Engineer: How does a small helical binder grip a surface where a few hydrophobic side chains lie among charges and amides? That is the problem at this site on epoxyqueuosine reductase QueH from Alphaproteobacteria.

The target sequence is: MNQNDKIVLMSCCAPCSCGAISQLKEQGVDFIVLFYNPNIFPETEYQKRLNEQIKYCKNLDVKYYVGDYNHNEWLKCVNGLESEPERGKRCMECFKMRFVWGARWAQNNGYNKIMSVFGVSKHKNQNQVDVAAIDLGLKYIPFKWDEQKRKKINQESDFYRQNYCGCEFSQKIN

The starting 75-residue minibinder is: MSIYERIDEVIDRAIERLEREGPETIELSPIERAVALWAERLIEESPGDYARSLGRSPERRRKIRALAARARALQ

Here is the predicted structure of the unmutated complex.
Amino acid sequence: MNQNDKIVLMSCCAPCSCGAISQLKEQGVDFIVLFYNPNIFPETEYQKRLNEQIKYCKNLDVKYYVGDYNHNEWLKCVNGLESEPERGKRCMECFKMRFVWGARWAQNNGYNKIMSVFGVSKHKNQNQVDVAAIDLGLKYIPFKWDEQKRKKINQESDFYRQNYCGCEFSQKIN
Amino acid sequence: MSIYERIDEVIDRAIERLEREGPETIELSPIERAVALWAERLIEESPGDYARSLGRSPERRRKIRALAARARALQ
């Protein structure tokens, strides 16, 4: 990273982003955590993940911004893809929507590069995440995070235990 | 232009470079590596119209596999 980088780190939750956030802070990187996850449903699950993200950022004195929660716009984006397998077409559209929104926000707010932790989850494919970032109009940095640091922080924290990627179509729930 | 058309363009250009430069010489950007690896996974593991379009000929499937092998070697 050079001294002129101002980076948006797109995050889906604290357990996934904690290692990356800690690493970037240690490196003295000028970054902000952007929480834009209209895919998360129901809204109570969204609020749990959001509140935890905010708490983690505040404890580390890390800047963050919360994008709009418009699940209905996300539903339009993935319409017709409800029965797609995980890591399929639905996930591609989901990542693309979030990256496009994040890149626009970054440009409007003086940030010049974008990264994400979307590929940290075992339910996701990092190559698909990187592909979804093609042609954003903003420099995308394929981020490599310290998995051991992330695991250690998760072991030492009482984070909310998540059991699905976040959208209602990703898991069968009774 | 859809993301899927863009992916096809990345693949086509990478194939042209592979043929000219050879598998031991070609360098692949992080995005090109991600595209190659993701495309290989789809043509090997996924049924469906997009996977069939991506690997629409035996020659194209072989070249995608070659790009993916190069992408793995560069990691």

Analyst: All structures and binding outcomes here are computed predictions, with nothing measured experimentally. Each trial is built on and compared with the reference, the best design so far.

Engineer: What happens with R6F and L37I?

Analyst: Arg6, in binder helix 1, lies against target Ile134 and forms a salt bridge with Asp135; Leu37, in helix 2, touches target Asn127. The pair ranks far worse, with no reliable binding arrangement. Losing the charge pair may be responsible, but neither replacement is isolated.

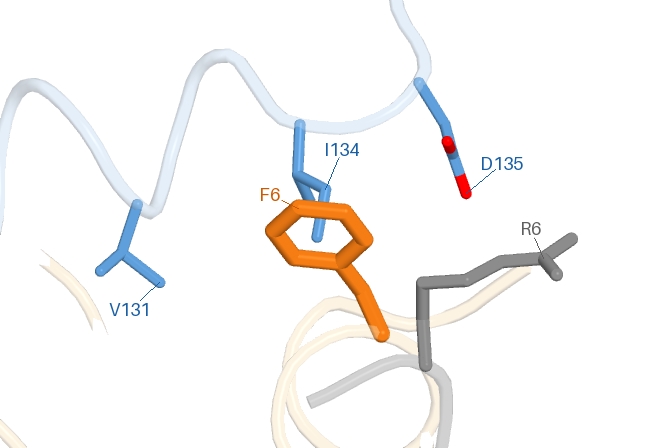
R6F overlaid on the reference pose near target Val131, Ile134 and Asp135, with the old side chain gray, the new orange and the target residues blue. These views use one predicted model apiece and draw its polar contacts as dashes; some don't hold up in repeat predictions, and the text doesn't count them.

Engineer: And A34G with L37E?

Analyst: Both original helix 2 residues touch target Asn127, and Ala34 also meets target Asp130. Computed binding drops sharply, leaving the binder's placement uncertain. Glycine may loosen the helix, while glutamate could repel that aspartate.

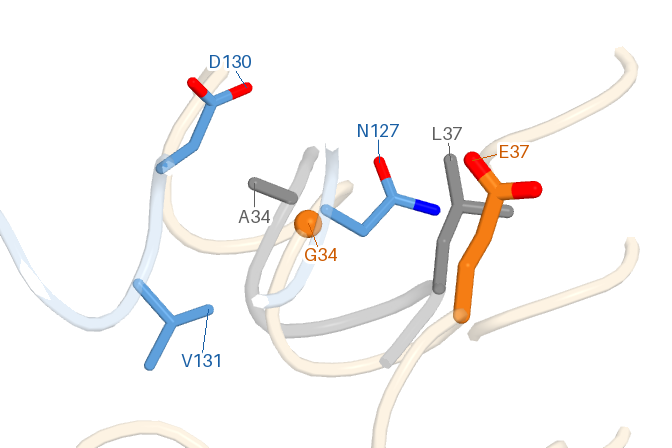
A34G and L37E beside target Asn127, Asp130 and Val131.

Engineer: What about A34N with S46Q?

Analyst: Ala34 rests on target Asn127 and Asp130, while Ser46, in a binder loop, has no lasting contact. This ranks better and becomes the reference. Asn34 hydrogen-bonds to target Asn127, and Gln46 reaches target Pro85 and bonds to the Glu86 backbone. Binder Tyr4 and Trp38 gain hydrogen bonds to target Glu93 and the Arg87 backbone, respectively, though some packing is lost. Both new amides plausibly help by reaching polar partners, but their shares are unknown.

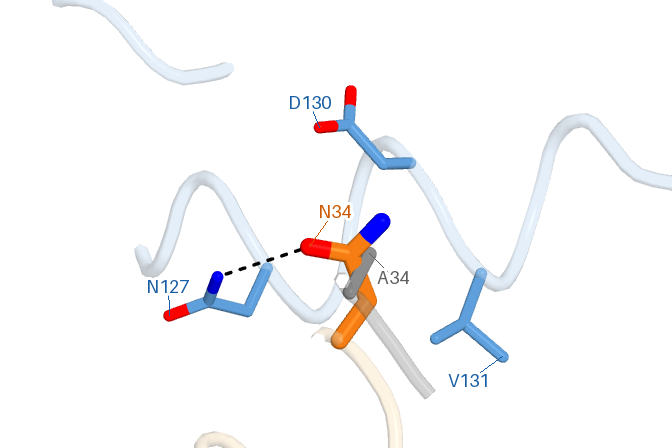
A34N beside target Asn127, Asp130 and Val131.

Engineer: How does W38Y fare?

Analyst: Trp38, in helix 2, has that backbone bond and contacts target Met92, Asn127 and Gln128. The replacement comes out behind in the prediction. Tyrosine keeps the packing, adds target Val131 and bonds to Gln128 instead of Arg87. Binder Tyr4 and Asn34 also lose their bonds to target Glu93 and Asn127, which may outweigh the gains in this setting.

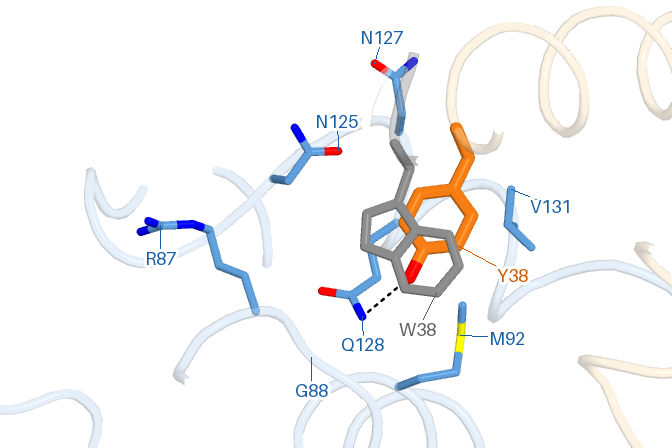
W38Y among target Arg87, Met92, Asn127, Gln128 and Val131.

Engineer: What do Y4Q and I7P do in helix 1?

Analyst: Tyr4 lies against target Lys89, Met92 and Glu93, hydrogen-bonding to Glu93 and the Lys89 backbone; Ile7 covers target Val131. The pair is predicted to diminish binding greatly, and no dependable complex emerges. Removing the ring could cost packing, and proline, lacking a backbone NH, could break the helix.

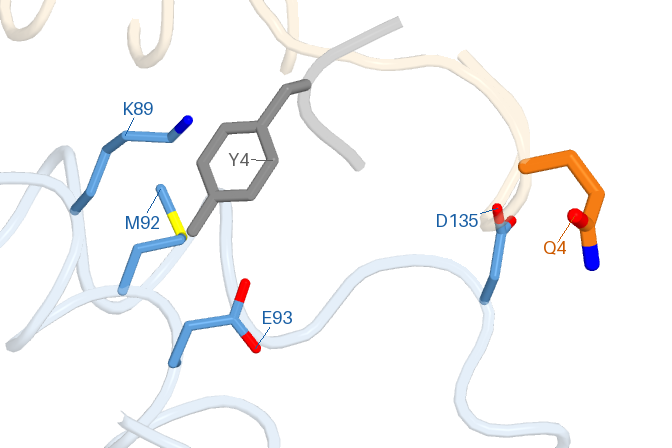
Y4Q overlaid on the reference pose near target Lys89, Met92 and Glu93.

Engineer: And I31L with L42A in helix 2?

Analyst: Ile31 contacts target Val131 and Ile134, while Leu42 grazes target Arg87. The calculation strongly disfavors this pair. Leu31 keeps only target Ile134, Ala42 has no stable contact, and binder Trp38 and Gln46 lose their bonds to the target backbone. Altered branching or lost bulk may change how the helix sits.

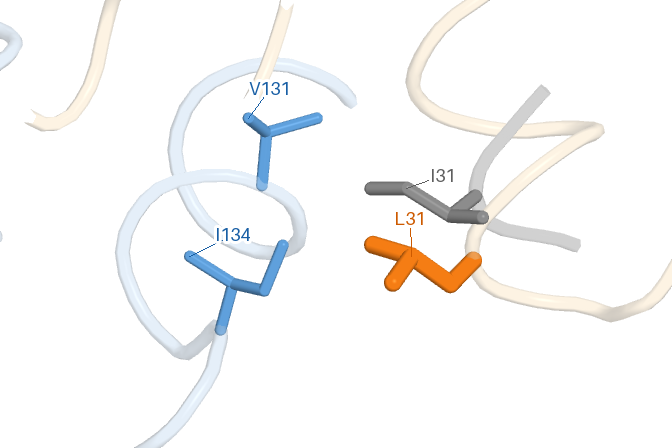
I31L beside target Val131 and Ile134.

Engineer: What about I3V with R41Y?

Analyst: Ile3, in helix 1, rests on target Met92 and Lys96; Arg41, in helix 2, just reaches target Asn125. Computed binding goes down. Tyr41 gains packing and a hydrogen bond with target Arg87, but Val3 loses target Met92. The shorter side chain may cost more than the ring adds, though the two effects are not separated.

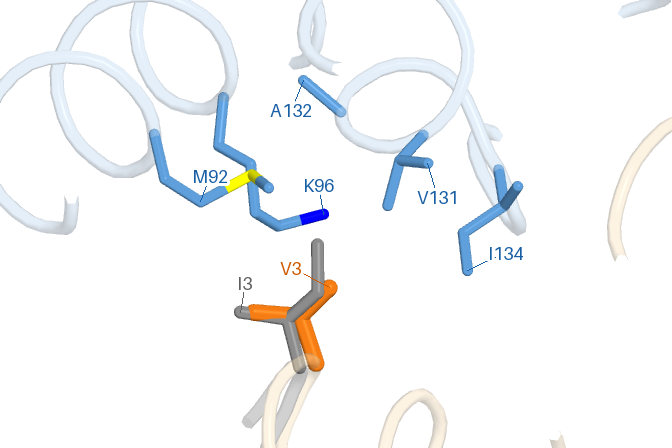
I3V near target Met92, Lys96 and Ile134.

Engineer: How about L42E and P47F?

Analyst: Leu42 and the binder loop's Pro47 only brush target Arg87 and Pro85, respectively. The variant ranks far worse. Glu42 still hardly meets the target, Phe47 finds no steady partner, and binder Tyr4 loses its hold on target Glu93. The faint contacts at the replaced positions do not explain so large a drop.

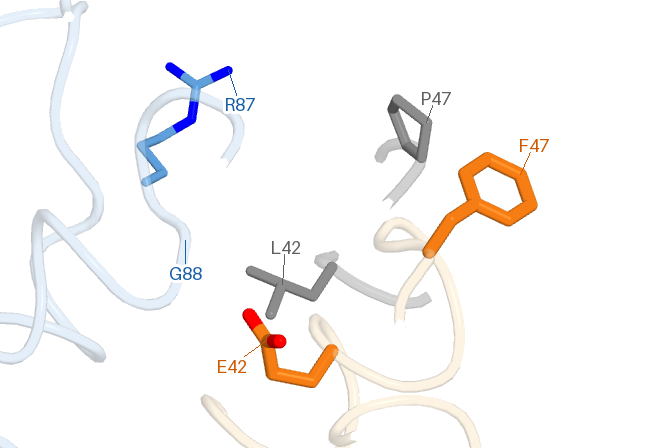
L42E and P47F near target Arg87 and Gly88.

Engineer: What does R6D do?

Analyst: Arg6 touches target Ile134 and pairs with Asp135. Computed binding falls steeply, with no trustworthy pose. Aspartate probably turns attraction into repulsion, and the earlier phenylalanine variant also fits a need for positive charge here.

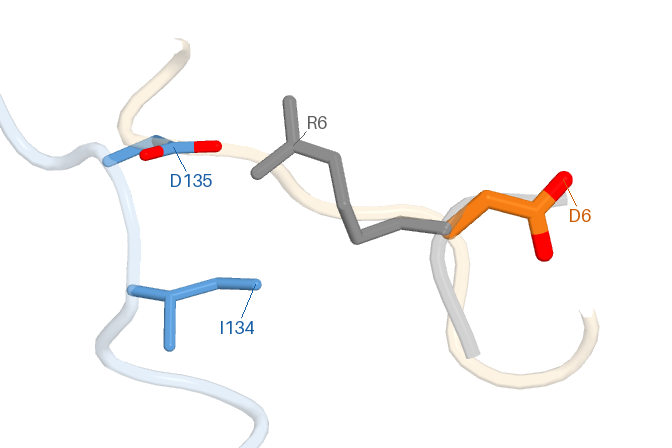
R6D overlaid on the reference pose near target Ile134 and Asp135.

Engineer: And I3H?

Analyst: Ile3 sits against target Met92 and Lys96. Histidine comes out far behind, and the binder cannot be placed reliably. A polar ring likely suits the methionine poorly; together with the valine variant, this suggests that both reach and hydrophobicity matter.

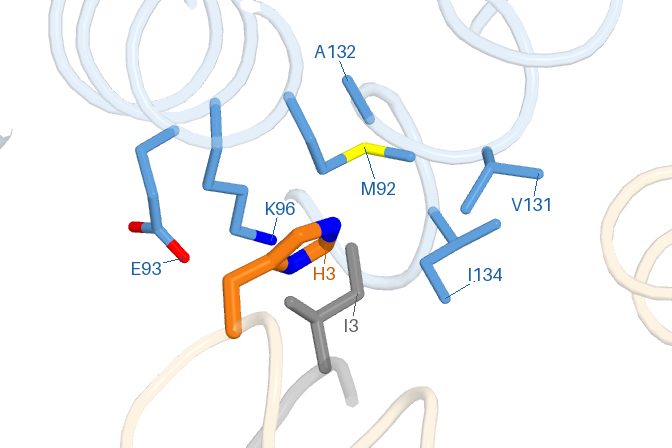
I3H among target Met92, Glu93, Lys96 and Ile134.

Engineer: What follows from V35A?

Analyst: Val35, in helix 2, meets target Val131. The replacement is strongly disfavored. Alanine scarcely reaches that partner and the binder shifts, suggesting that valine's methyl groups help seat the helix.

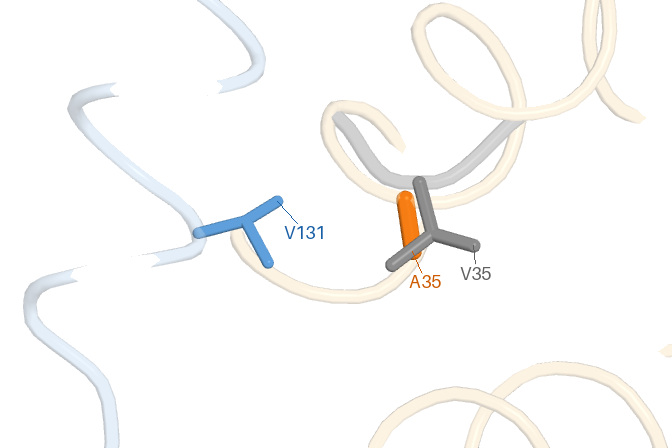
V35A opposite target Val131.

Engineer: And V35K with Q46Y?

Analyst: Val35 has that same hydrophobic contact, while Gln46 holds target Pro85 and the Glu86 backbone. This ranks far worse and yields no credible arrangement. Burying lysine's charge against a valine is a plausible cause, although tyrosine may contribute.

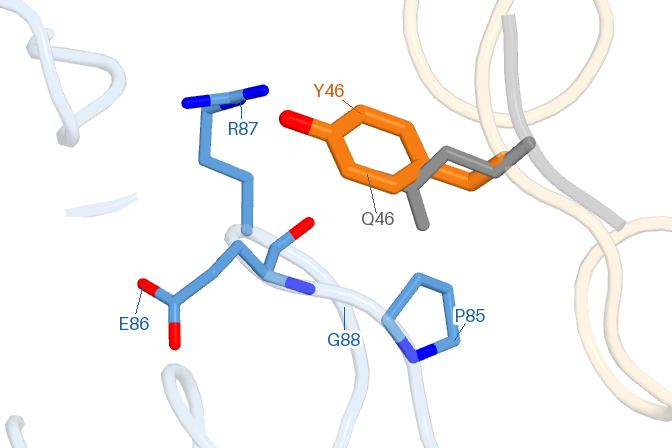
Q46Y overlaid on the reference pose near target Pro85, Glu86 and Arg87.

Engineer: What does R41F do?

Analyst: Arg41 makes only glancing contact with target Asn125. The replacement is predicted to boost binding and joins A34N and S46Q in the reference. Phe41 lies against target Arg87, probably offering a flat packing surface while removing a like charge. Tyrosine made a similar contact, so I3V may have been the liability in that earlier pair.

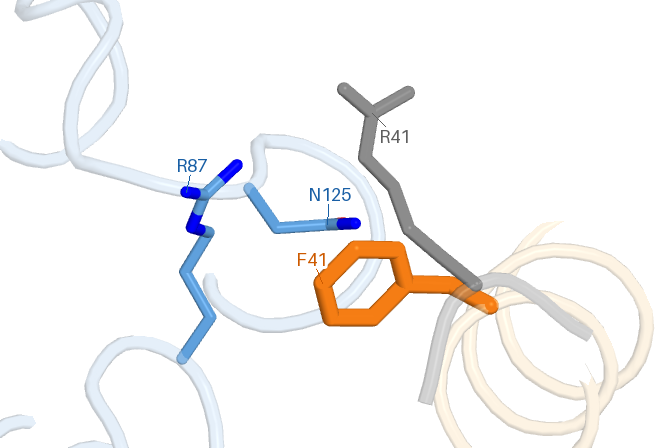
R41F beside target Arg87 and Asn125.

Engineer: How does V35F fare?

Analyst: Val35 still rests on target Val131. Computed binding goes down a long way. Phenylalanine reaches target Val131 and Ile134, but binder Ile7 loses target Val131 and binder Tyr4 loses target Glu93. The ring may crowd helix 1; with alanine and lysine, it points to a snug, nonpolar space.

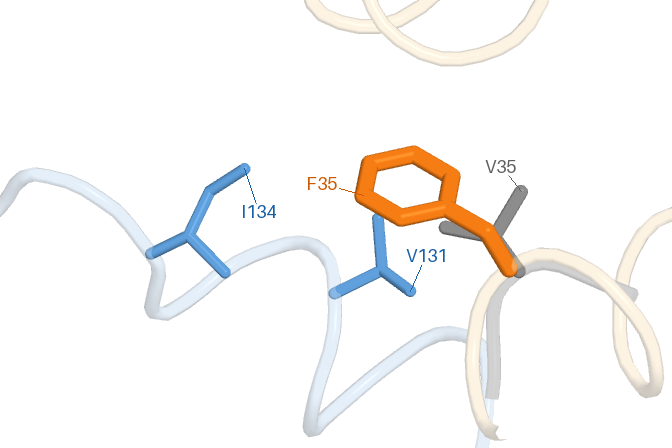
V35F beside target Val131 and Ile134.

Engineer: What about Q46E with Y50Q?

Analyst: Gln46 engages target Pro85 and the Glu86 backbone; Tyr50, in helix 3, leans on target Lys89. The pair comes out far behind in the prediction. Gln50 keeps its partner, but Glu46 only skims the target loop, and binder Trp38 loses its bond to that loop. Repulsion from target Glu86 could contribute, as could losing the tyrosine ring.

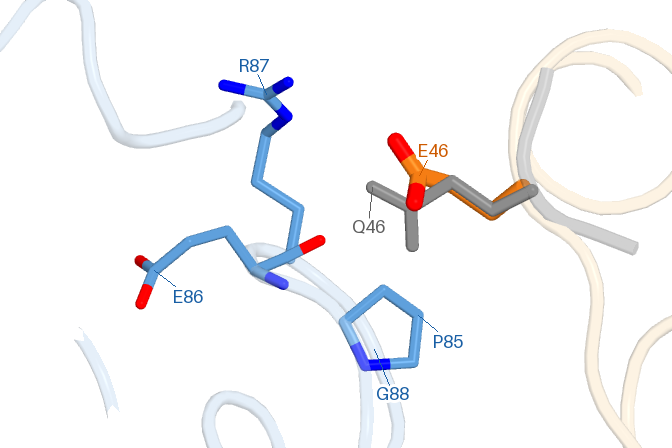
Q46E near target Pro85, Glu86 and Arg87.

Engineer: And Q46Y alone?

Analyst: Gln46 starts with the same packing and backbone bond. This replacement ranks worse. Tyrosine lies against target Pro85 and Glu86 without the hydrogen bond, suggesting that packing alone cannot stand in for the amide.

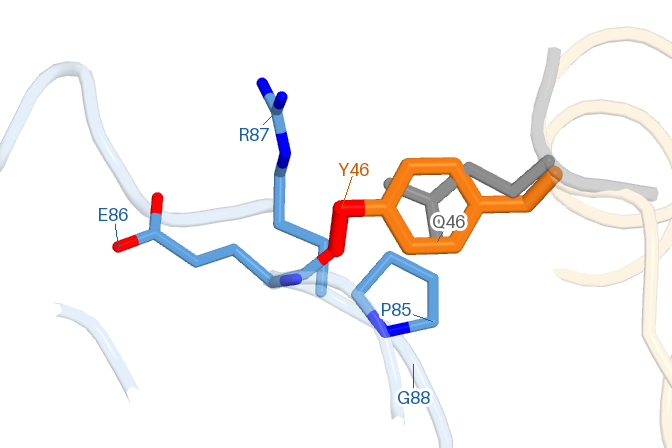
Q46Y beside target Pro85, Glu86 and Arg87.

Engineer: What happens with W38Y and L54I?

Analyst: Trp38 now touches target Met92, Asn125 and Gln128 and bonds to the Arg87 backbone; Leu54, in helix 3, has no persistent target contact. The pair ranks far better and becomes the reference. Tyr38 contacts target Met92, Asn127 and Gln128, hydrogen-bonding to both Gln128 and the Arg87 backbone, while Ile54 stays off the interface. Since W38Y alone was disfavored earlier, its value appears to depend on context. Binder Phe41, Ile54 or both may position it to make both bonds, but no variant separates these possibilities.

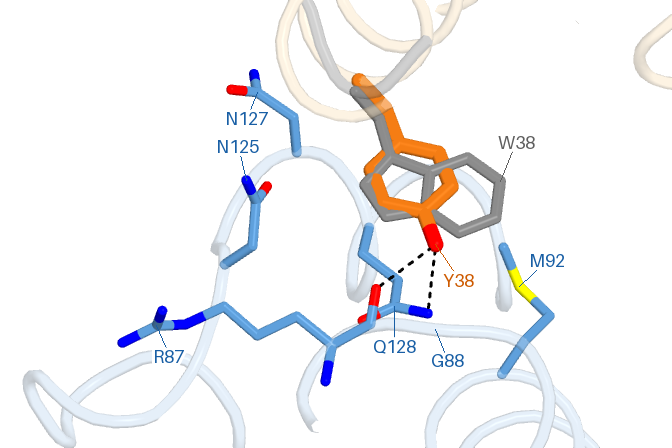
W38Y among target Arg87, Met92, Asn127 and Gln128.

Engineer: Which design is best overall?

Analyst: This one, carrying A34N, W38Y, R41F, S46Q and L54I. It ranks far better than the start, and its interface is predicted with confidence.

Its sequence is: MSIYERIDEVIDRAIERLEREGPETIELSPIERNVALYAEFLIEEQPGDYARSIGRSPERRRKIRALAARARALQ

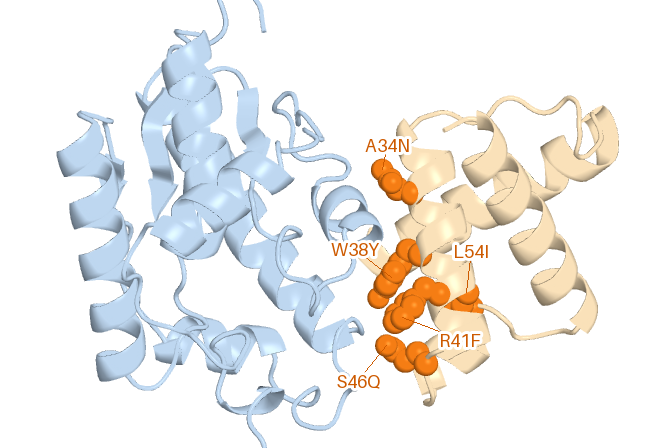
The whole final complex, with the target pale blue, the binder pale orange and side chains that differ from the start as orange spheres.

Engineer: So what does this target want from a binder?

Analyst: The predictions favor closely fitted aliphatic side chains, binder Ile3, Ile7, Ile31 and Val35, over target Met92, Val131 and Ile134. Around that patch they favor a positive Arg6 facing target Asp135, and neutral amides at binder positions 34 and 46 for target Asn127 and the Glu86 backbone. Aromatic rings complete the modelled interface: Tyr4 bonds to target Lys89 and Glu93, Phe41 covers target Arg87, and Tyr38, in its final surroundings, links target Arg87 and Gln128.

The calculation disfavors shrinking or enlarging binder Val35, histidine at position 3, reversing the charge at 6, and trading the hydrogen bond at 46 for bulk. Paired replacements also suggest, less certainly, avoiding glycine or proline in the contacting helices and acidic side chains near the target's own.